# A minibinder against a YdhG-like protein

The starting design is an 81-residue helical minibinder that lays its first helix across a YdhG-like domain-containing protein from Micrococcales.

Starting binder: MKSKAELRRELRSVMLQIISILRFLKAQGIDVKKVVYEKVPGLGSVVKKYAAYLRRDPGSVSAEEIEELLREARRVLRQLQ

Target: MENRNPDVDLWLENYDNPQRELVAKIRAFILDCDPAVKEAIKWQAPTFMYKGNIASFFPKAKKNVTLMFHQGASIQDEDGLLEGDGEVSRVARFVDGADFEAKKSALRTVILAWIHERS

Predicted complex (target, then binder):
């Protein structure tokens, strides 16, 4: 894919976490939502961007894969994927591959909602 | 020309974004003081000024003061992103 960044590949190769394969799967899915989505390592975490930072993986989480949506409160979240009640940020959690499969349509909707608002 | 109320809302939004990033880094075990405060000019100043701002009566703070703090906060946020 044109929007893949080798720095994130390297980060994943060195990511010693039981959830590494699920992280890689979710990363690939997010990049596939739209070719304009970019990625980089920011502040030691894989981060997805489209005219601003969409979300970053939370690398220390071991019980689930956690995505931090830095401005998640502003994203239209029809399916209720995003968790939290703060004024700015939200999180999405995926406990395993089956949970991700159940939630991936909602994740796509959130990613595309971010892009739509900035288009 | 933005109203004072609009400026207050924008300042709060920018500062909450800054604080959210710092909390995210802290939760990862990063020494935020050593790694971030030392490398982002004005971060310490902005956080301190915002804390002082929050202690003041809203009517006692001029639009110009809010605009200046907002400009500083935006500069800091850009460096964190």

The binder's Phe24 rests on the target's Ala45, Ser56, Phe58 and Met68, a largely nonpolar patch. On one side, the binder's Arg12 and Leu16 reach the target loop carrying Glu87 and Val88. On the other, the binder's Leu25, Ile30, Leu80 and Gln81 gather around the target's Lys42, Trp43 and Gln44.

Every structure and binding outcome here comes from computer prediction, not measurement. All substitutions are in the binder, and each design is built from and compared with the current lead, initially the starting design.

## Helix 1 and the C-terminus

Is predicted binding worse or better with L16I+L25F? Worse. Leu16 lies against the target's Glu87 and Val88, and Leu25 against its Trp43, but the variant cannot be placed reliably. Both replacements stay hydrophobic, so shape may matter, though either could be responsible.

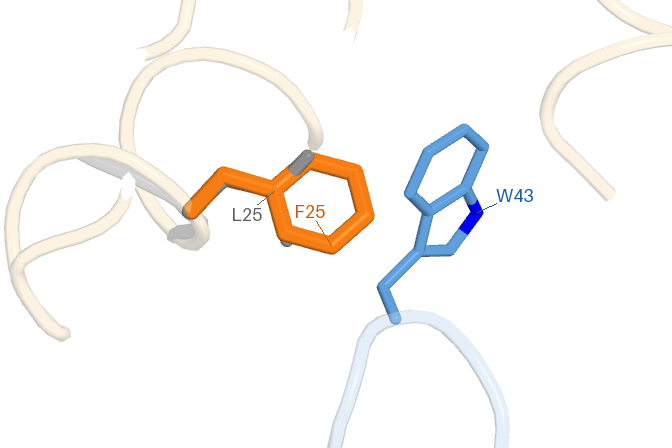
L25F beside the target's Trp43, with the variant laid onto the earlier pose; in close-ups the old side chain is gray, the new one orange and target residues blue. Here and below, any dashes link polar atoms that lie close in one sampled model; the description keeps to bonds found in a majority of the models.

Consider Q17H+F24L+L25I. Does it raise, lower or preserve predicted binding? It lowers it. The original residues meet the target's Gln71, nonpolar patch and Trp43, respectively, while the new pose is uncertain. Leucine may cover the patch less fully than phenylalanine, but that change is not isolated.

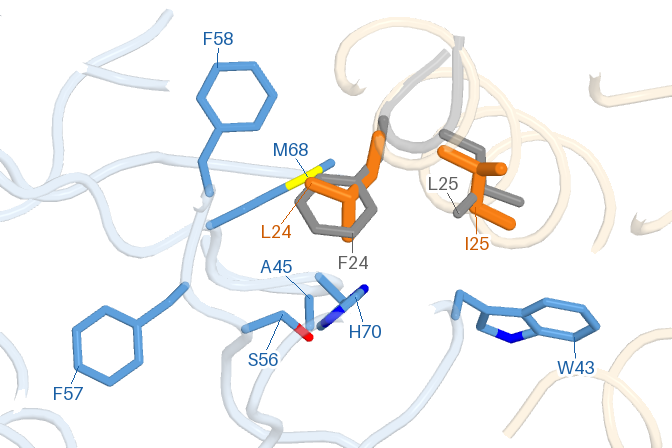
F24L and L25I with the target's Trp43, Phe58 and Met68.

How would Q81K change modelled engagement with the target? It weakens it. Gln81, the binder's last residue, makes a backbone hydrogen bond to the target's Lys42; with lysine, no dependable pose emerges. Repulsion between the two positive side chains is a plausible cause.

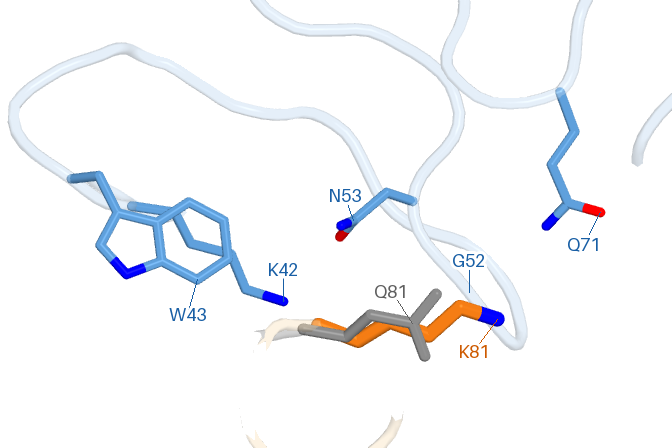
Q81K near the target's Lys42 and Asn53.

Is Q17E+F24R predicted to bind at least as well as the current lead? No, it falls far short. Charges replace both the glutamine beside the target's Gln71 and the ring on its nonpolar patch, and the placement becomes unclear. Burying arginine there would probably be costly, although Glu17 may contribute.

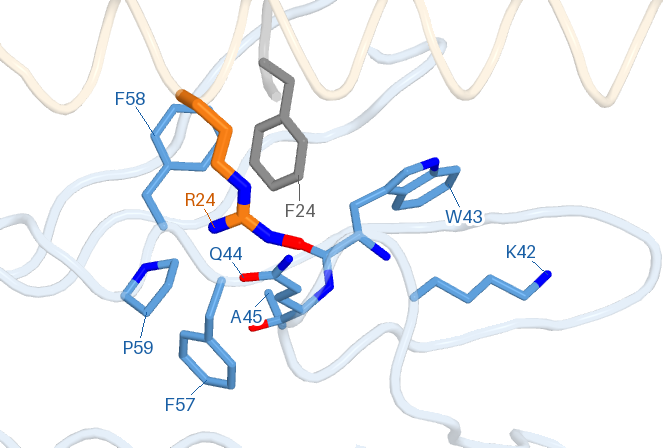
F24R with the target's Trp43, Ala45 and Phe58.

Which direction does predicted binding move with R12M+Q81I? Downward. Methionine cannot reproduce Arg12's salt bridge to the target's Glu87, and isoleucine puts a hydrocarbon side chain near its charged Lys42. With no trustworthy pose, the two effects cannot be separated.

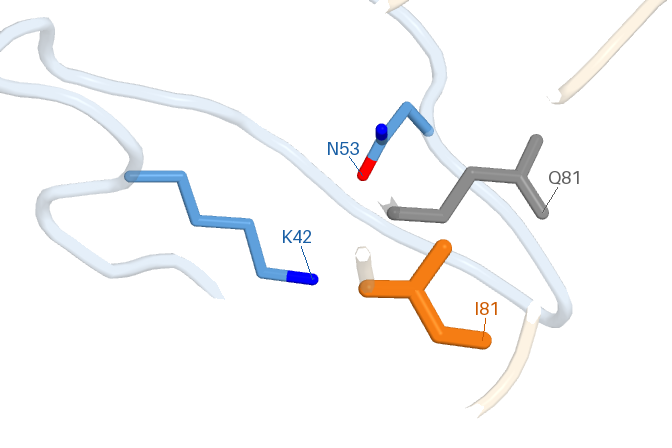
Q81I near the target's Lys42 and Asn53.

Should the F24E variant be expected to bind worse than the current lead? Yes, far worse. This substitution alone removes the ring covering the target's Ala45, Ser56, Phe58 and Met68, and leaves the binder without a settled position. The patch apparently needs nonpolar cover and offers little to offset a buried carboxylate.

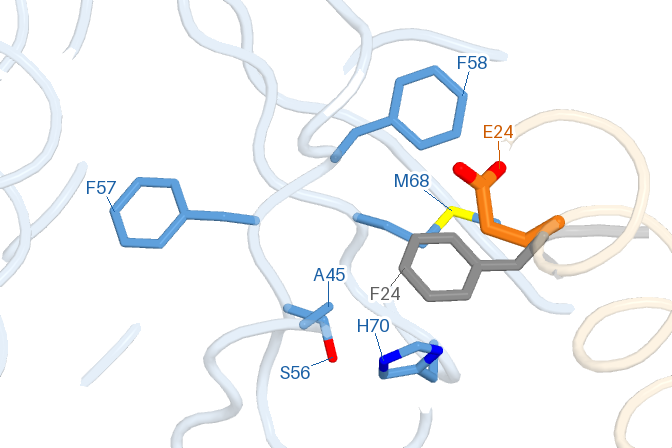
F24E, laid onto the earlier pose, with the target's Ala45, Ser56, Phe58 and Met68.

Does R12W+Q28W make predicted binding better or worse? Worse. Arg12 gives up its charge pairing with the target's Glu87, and a bulky ring replaces Gln28 against the target's Phe58 and Pro59. Lost charge or crowding could explain it, but the pose is too doubtful to say.

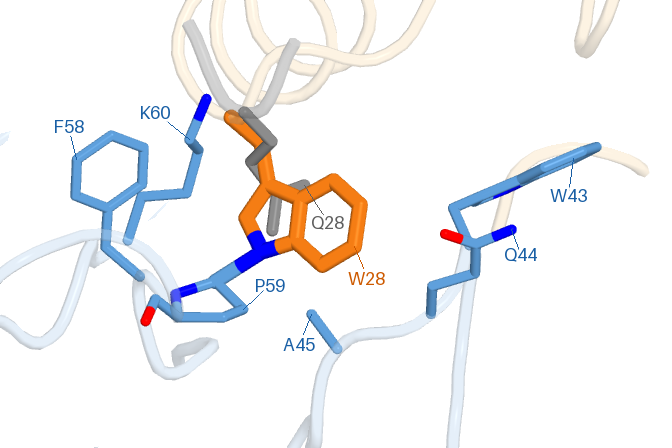
Q28W with the target's Gln44, Phe58 and Pro59.

Take L16H+L25W+A27F. Is modelled binding raised, lowered or preserved? It is lowered sharply. Rings replace aliphatic side chains facing the target's Val88, Trp43 and Phe58, respectively, and no convincing complex forms. Their combined bulk may keep the helix from seating.

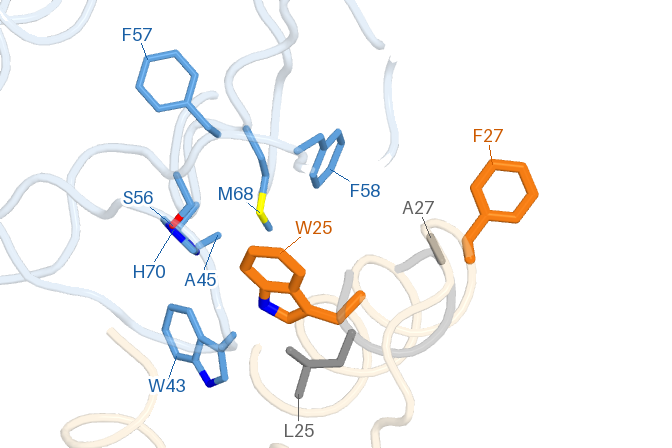
L25W and A27F with the target's Trp43 and Phe58.

What does S20R do to predicted engagement? It weakens it greatly. Ser20 only grazes the target's Met68, His70 and Ser89, and the arginine variant has no clear pose. The space around that serine is probably too confined for a long, charged side chain.

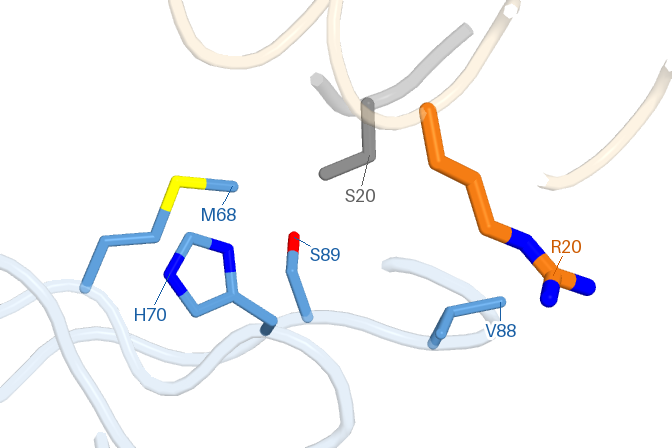
S20R with the target's Met68, His70, Val88 and Ser89.

## Around the target's Trp43 and His70

Does Q17Y+L25V+S45D at least match the current lead in predicted binding? Yes, it surpasses it and becomes the current lead. Tyr17 keeps the contact with the target's Gln71 and adds its His70, while the smaller Val25 still meets the target's Trp43. The binder's position 45, in helix 3, makes no lasting target contact before or after. The gain comes despite Leu80 losing its backbone hydrogen bond to the target's Trp43, and no single substitution can claim it.

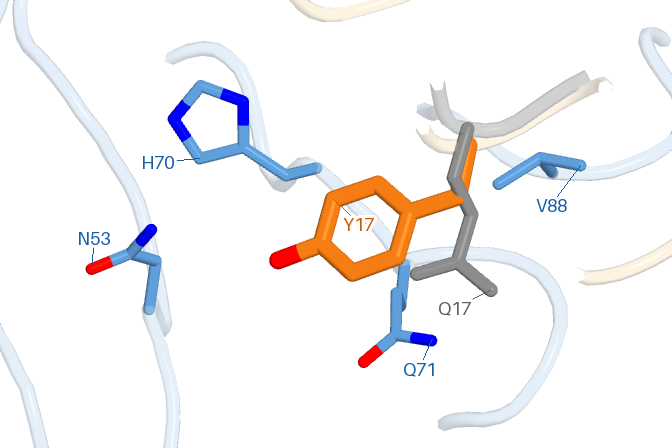
Q17Y with the target's His70 and Gln71.

Which way does computed binding go with Q81E? Upward, by a large margin, and this becomes the current lead. Gln81 by now only brushes the target's Lys42, Gly52 and Asn53, whereas Glu81 makes a backbone hydrogen bond to that lysine. Leu80 regains its bond to the target's Trp43, Ile30 comes against that ring, and Gln28 hydrogen-bonds to the backbone of the target's Gln44, although Ile21 loses its close fit with the tryptophan. Attraction to the target's Lys42 would fit the opposite result with Q81K, but no salt bridge appears.

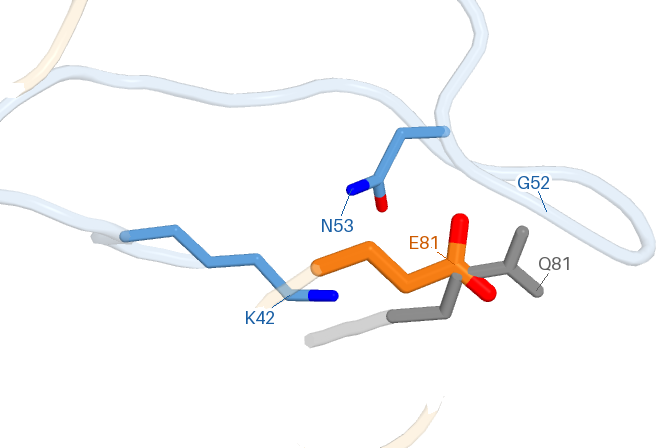
Q81E with the target's Lys42, Gly52 and Asn53.

Is I21L expected to bind worse than the current lead? No, about the same, so Ile21 stays. Isoleucine skims the target's Trp43, while leucine leans on its His70, and the binder's Phe24 loses contact with the tryptophan. One nonpolar contact seems to be traded for another.

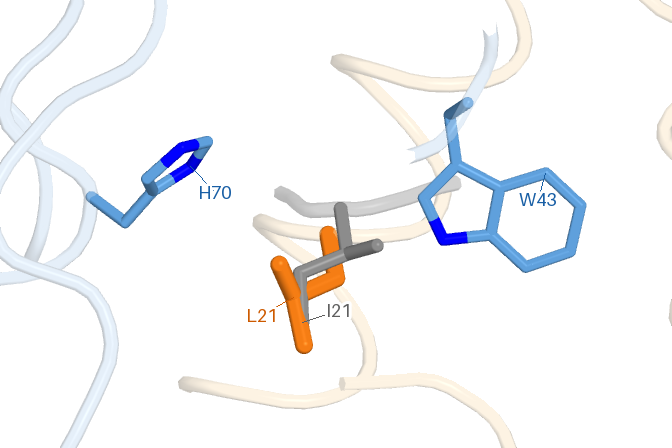
I21L with the target's Trp43 and His70.

Is predicted binding worse or better with Y17Q? Neither; it is essentially unchanged, and Tyr17 is kept. Glutamine gives up the contact with the target's His70 but hydrogen-bonds to its Gln71, which may compensate. This suggests that tyrosine alone does not account for the earlier gain from three substitutions.

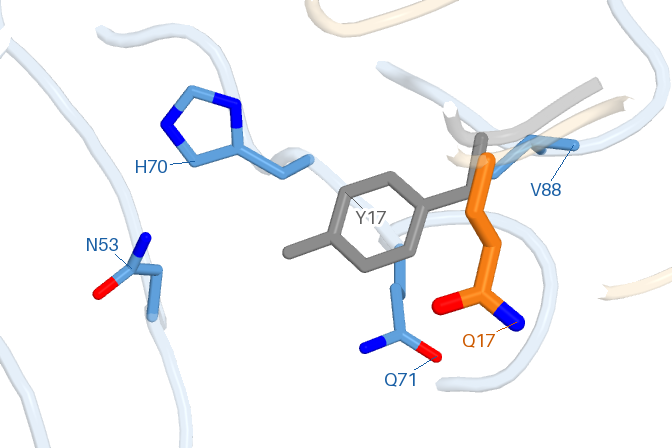
Y17Q with the target's His70 and Gln71.

## Along the face of helix 1

Consider L16G+S20V. Does predicted binding rise, fall or hold? It rises, and both substitutions join the current lead. Gly16 retains only a faint touch on the target's Val88, but Val20 nestles against the target's Met68, Val88 and Ser89, filling space that serine hardly uses. Tyr17 gains a hydrogen bond to the target's Asn53 and Ile21 returns to its Trp43, while Phe24 leaves its His70. Removing leucine may make room for valine, though neither change is tested alone.

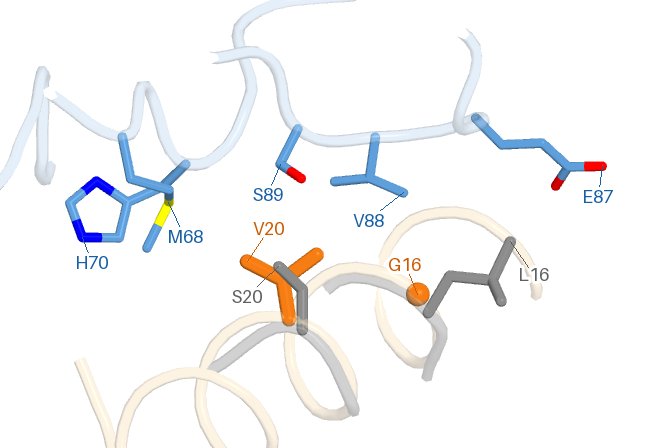
S20V and L16G with the target's Met68, Glu87, Val88 and Ser89.

How would F24A+V25L+Q28Y alter modelled engagement? It weakens it severely. Alanine strips away the central ring, leucine adds bulk beside the target's Trp43, and tyrosine removes the amide that bonds to the backbone of the target's Trp43 and Gln44. The pose is unresolved, and the changes at 24 and 28 are both likely suspects.

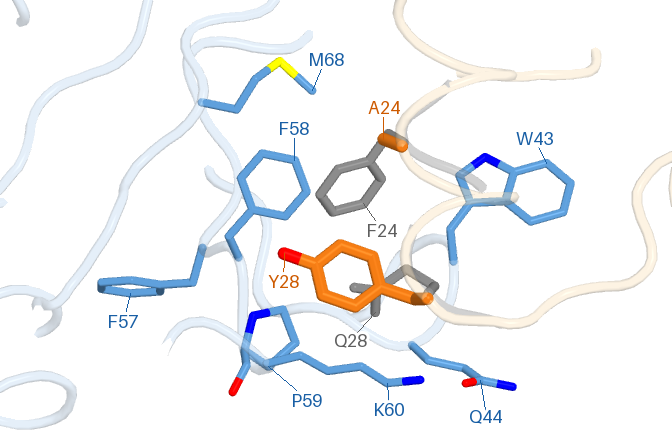
Q28Y and F24A, laid onto the earlier pose, with the target's Trp43, Gln44, Phe58 and Met68.

Does G16W+I30Y meet the current lead's standard in the predictions? No, it falls well below. Tryptophan puts great bulk near the target's Val88, and tyrosine enlarges the loop residue lying against its Trp43 and Gln44. Crowding at either site is possible, but no reliable pose confirms it.

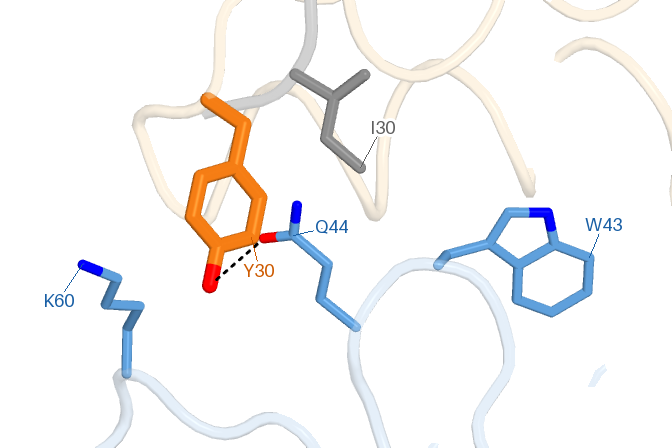
I30Y with the target's Trp43, Gln44 and Lys60.

Where does predicted binding move with Y17Q, now that Gly16 and Val20 are present? It stays about flat, so Tyr17 remains. Glutamine exchanges tyrosine's hydrogen bond to the target's Asn53 and contact with its His70 for a hydrogen bond to its Gln71. The binder's Glu81 also settles against the target's Asn53. The two arrangements appear comparable.

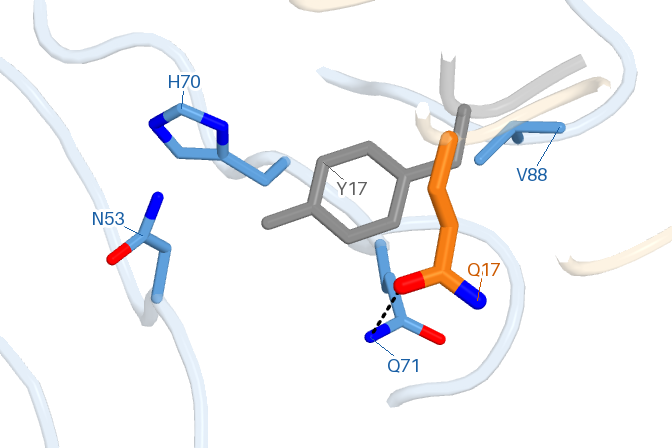
Y17Q with the target's Asn53, His70 and Gln71.

## The whole interface

The best design carries L16G+Q17Y+S20V+L25V+S45D+Q81E. It has a confidently modelled interface and is predicted to bind far better than the start.

Final binder: MKSKAELRRELRSVMGYIIVILRFVKAQGIDVKKVVYEKVPGLGDVVKKYAAYLRRDPGSVSAEEIEELLREARRVLRQLE

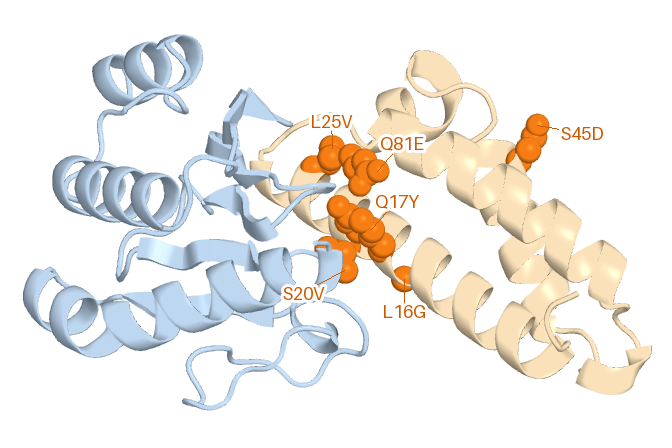
The final complex, with the target pale blue, the binder pale orange and side chains that differ from the start as orange spheres.

The predictions favor an aromatic ring at binder position 24, covering the target's Ala45, Ser56, Phe58 and Met68, with small Ala27 alongside. They favor compact nonpolar side chains around the target's Trp43, supplied by Ile21, Val25, Ile30, Val35 and Leu80, and Val20 paired with Gly16 near the target's Val88.

The favored polar partners are Arg12 for the target's Glu87 and Gln28 for the backbone of its Trp43 and Gln44. Glutamate is preferred at 81, near the target's Lys42, although it is not a steady contact in the final model. Position 17 accepts tyrosine or glutamine, and 21 isoleucine or leucine.

The clearest things to avoid are glutamate at 24, arginine at 20 and lysine at 81. Large rings at 16, 25, 27, 28 and 30 also look unfavorable, though each appears only alongside other substitutions.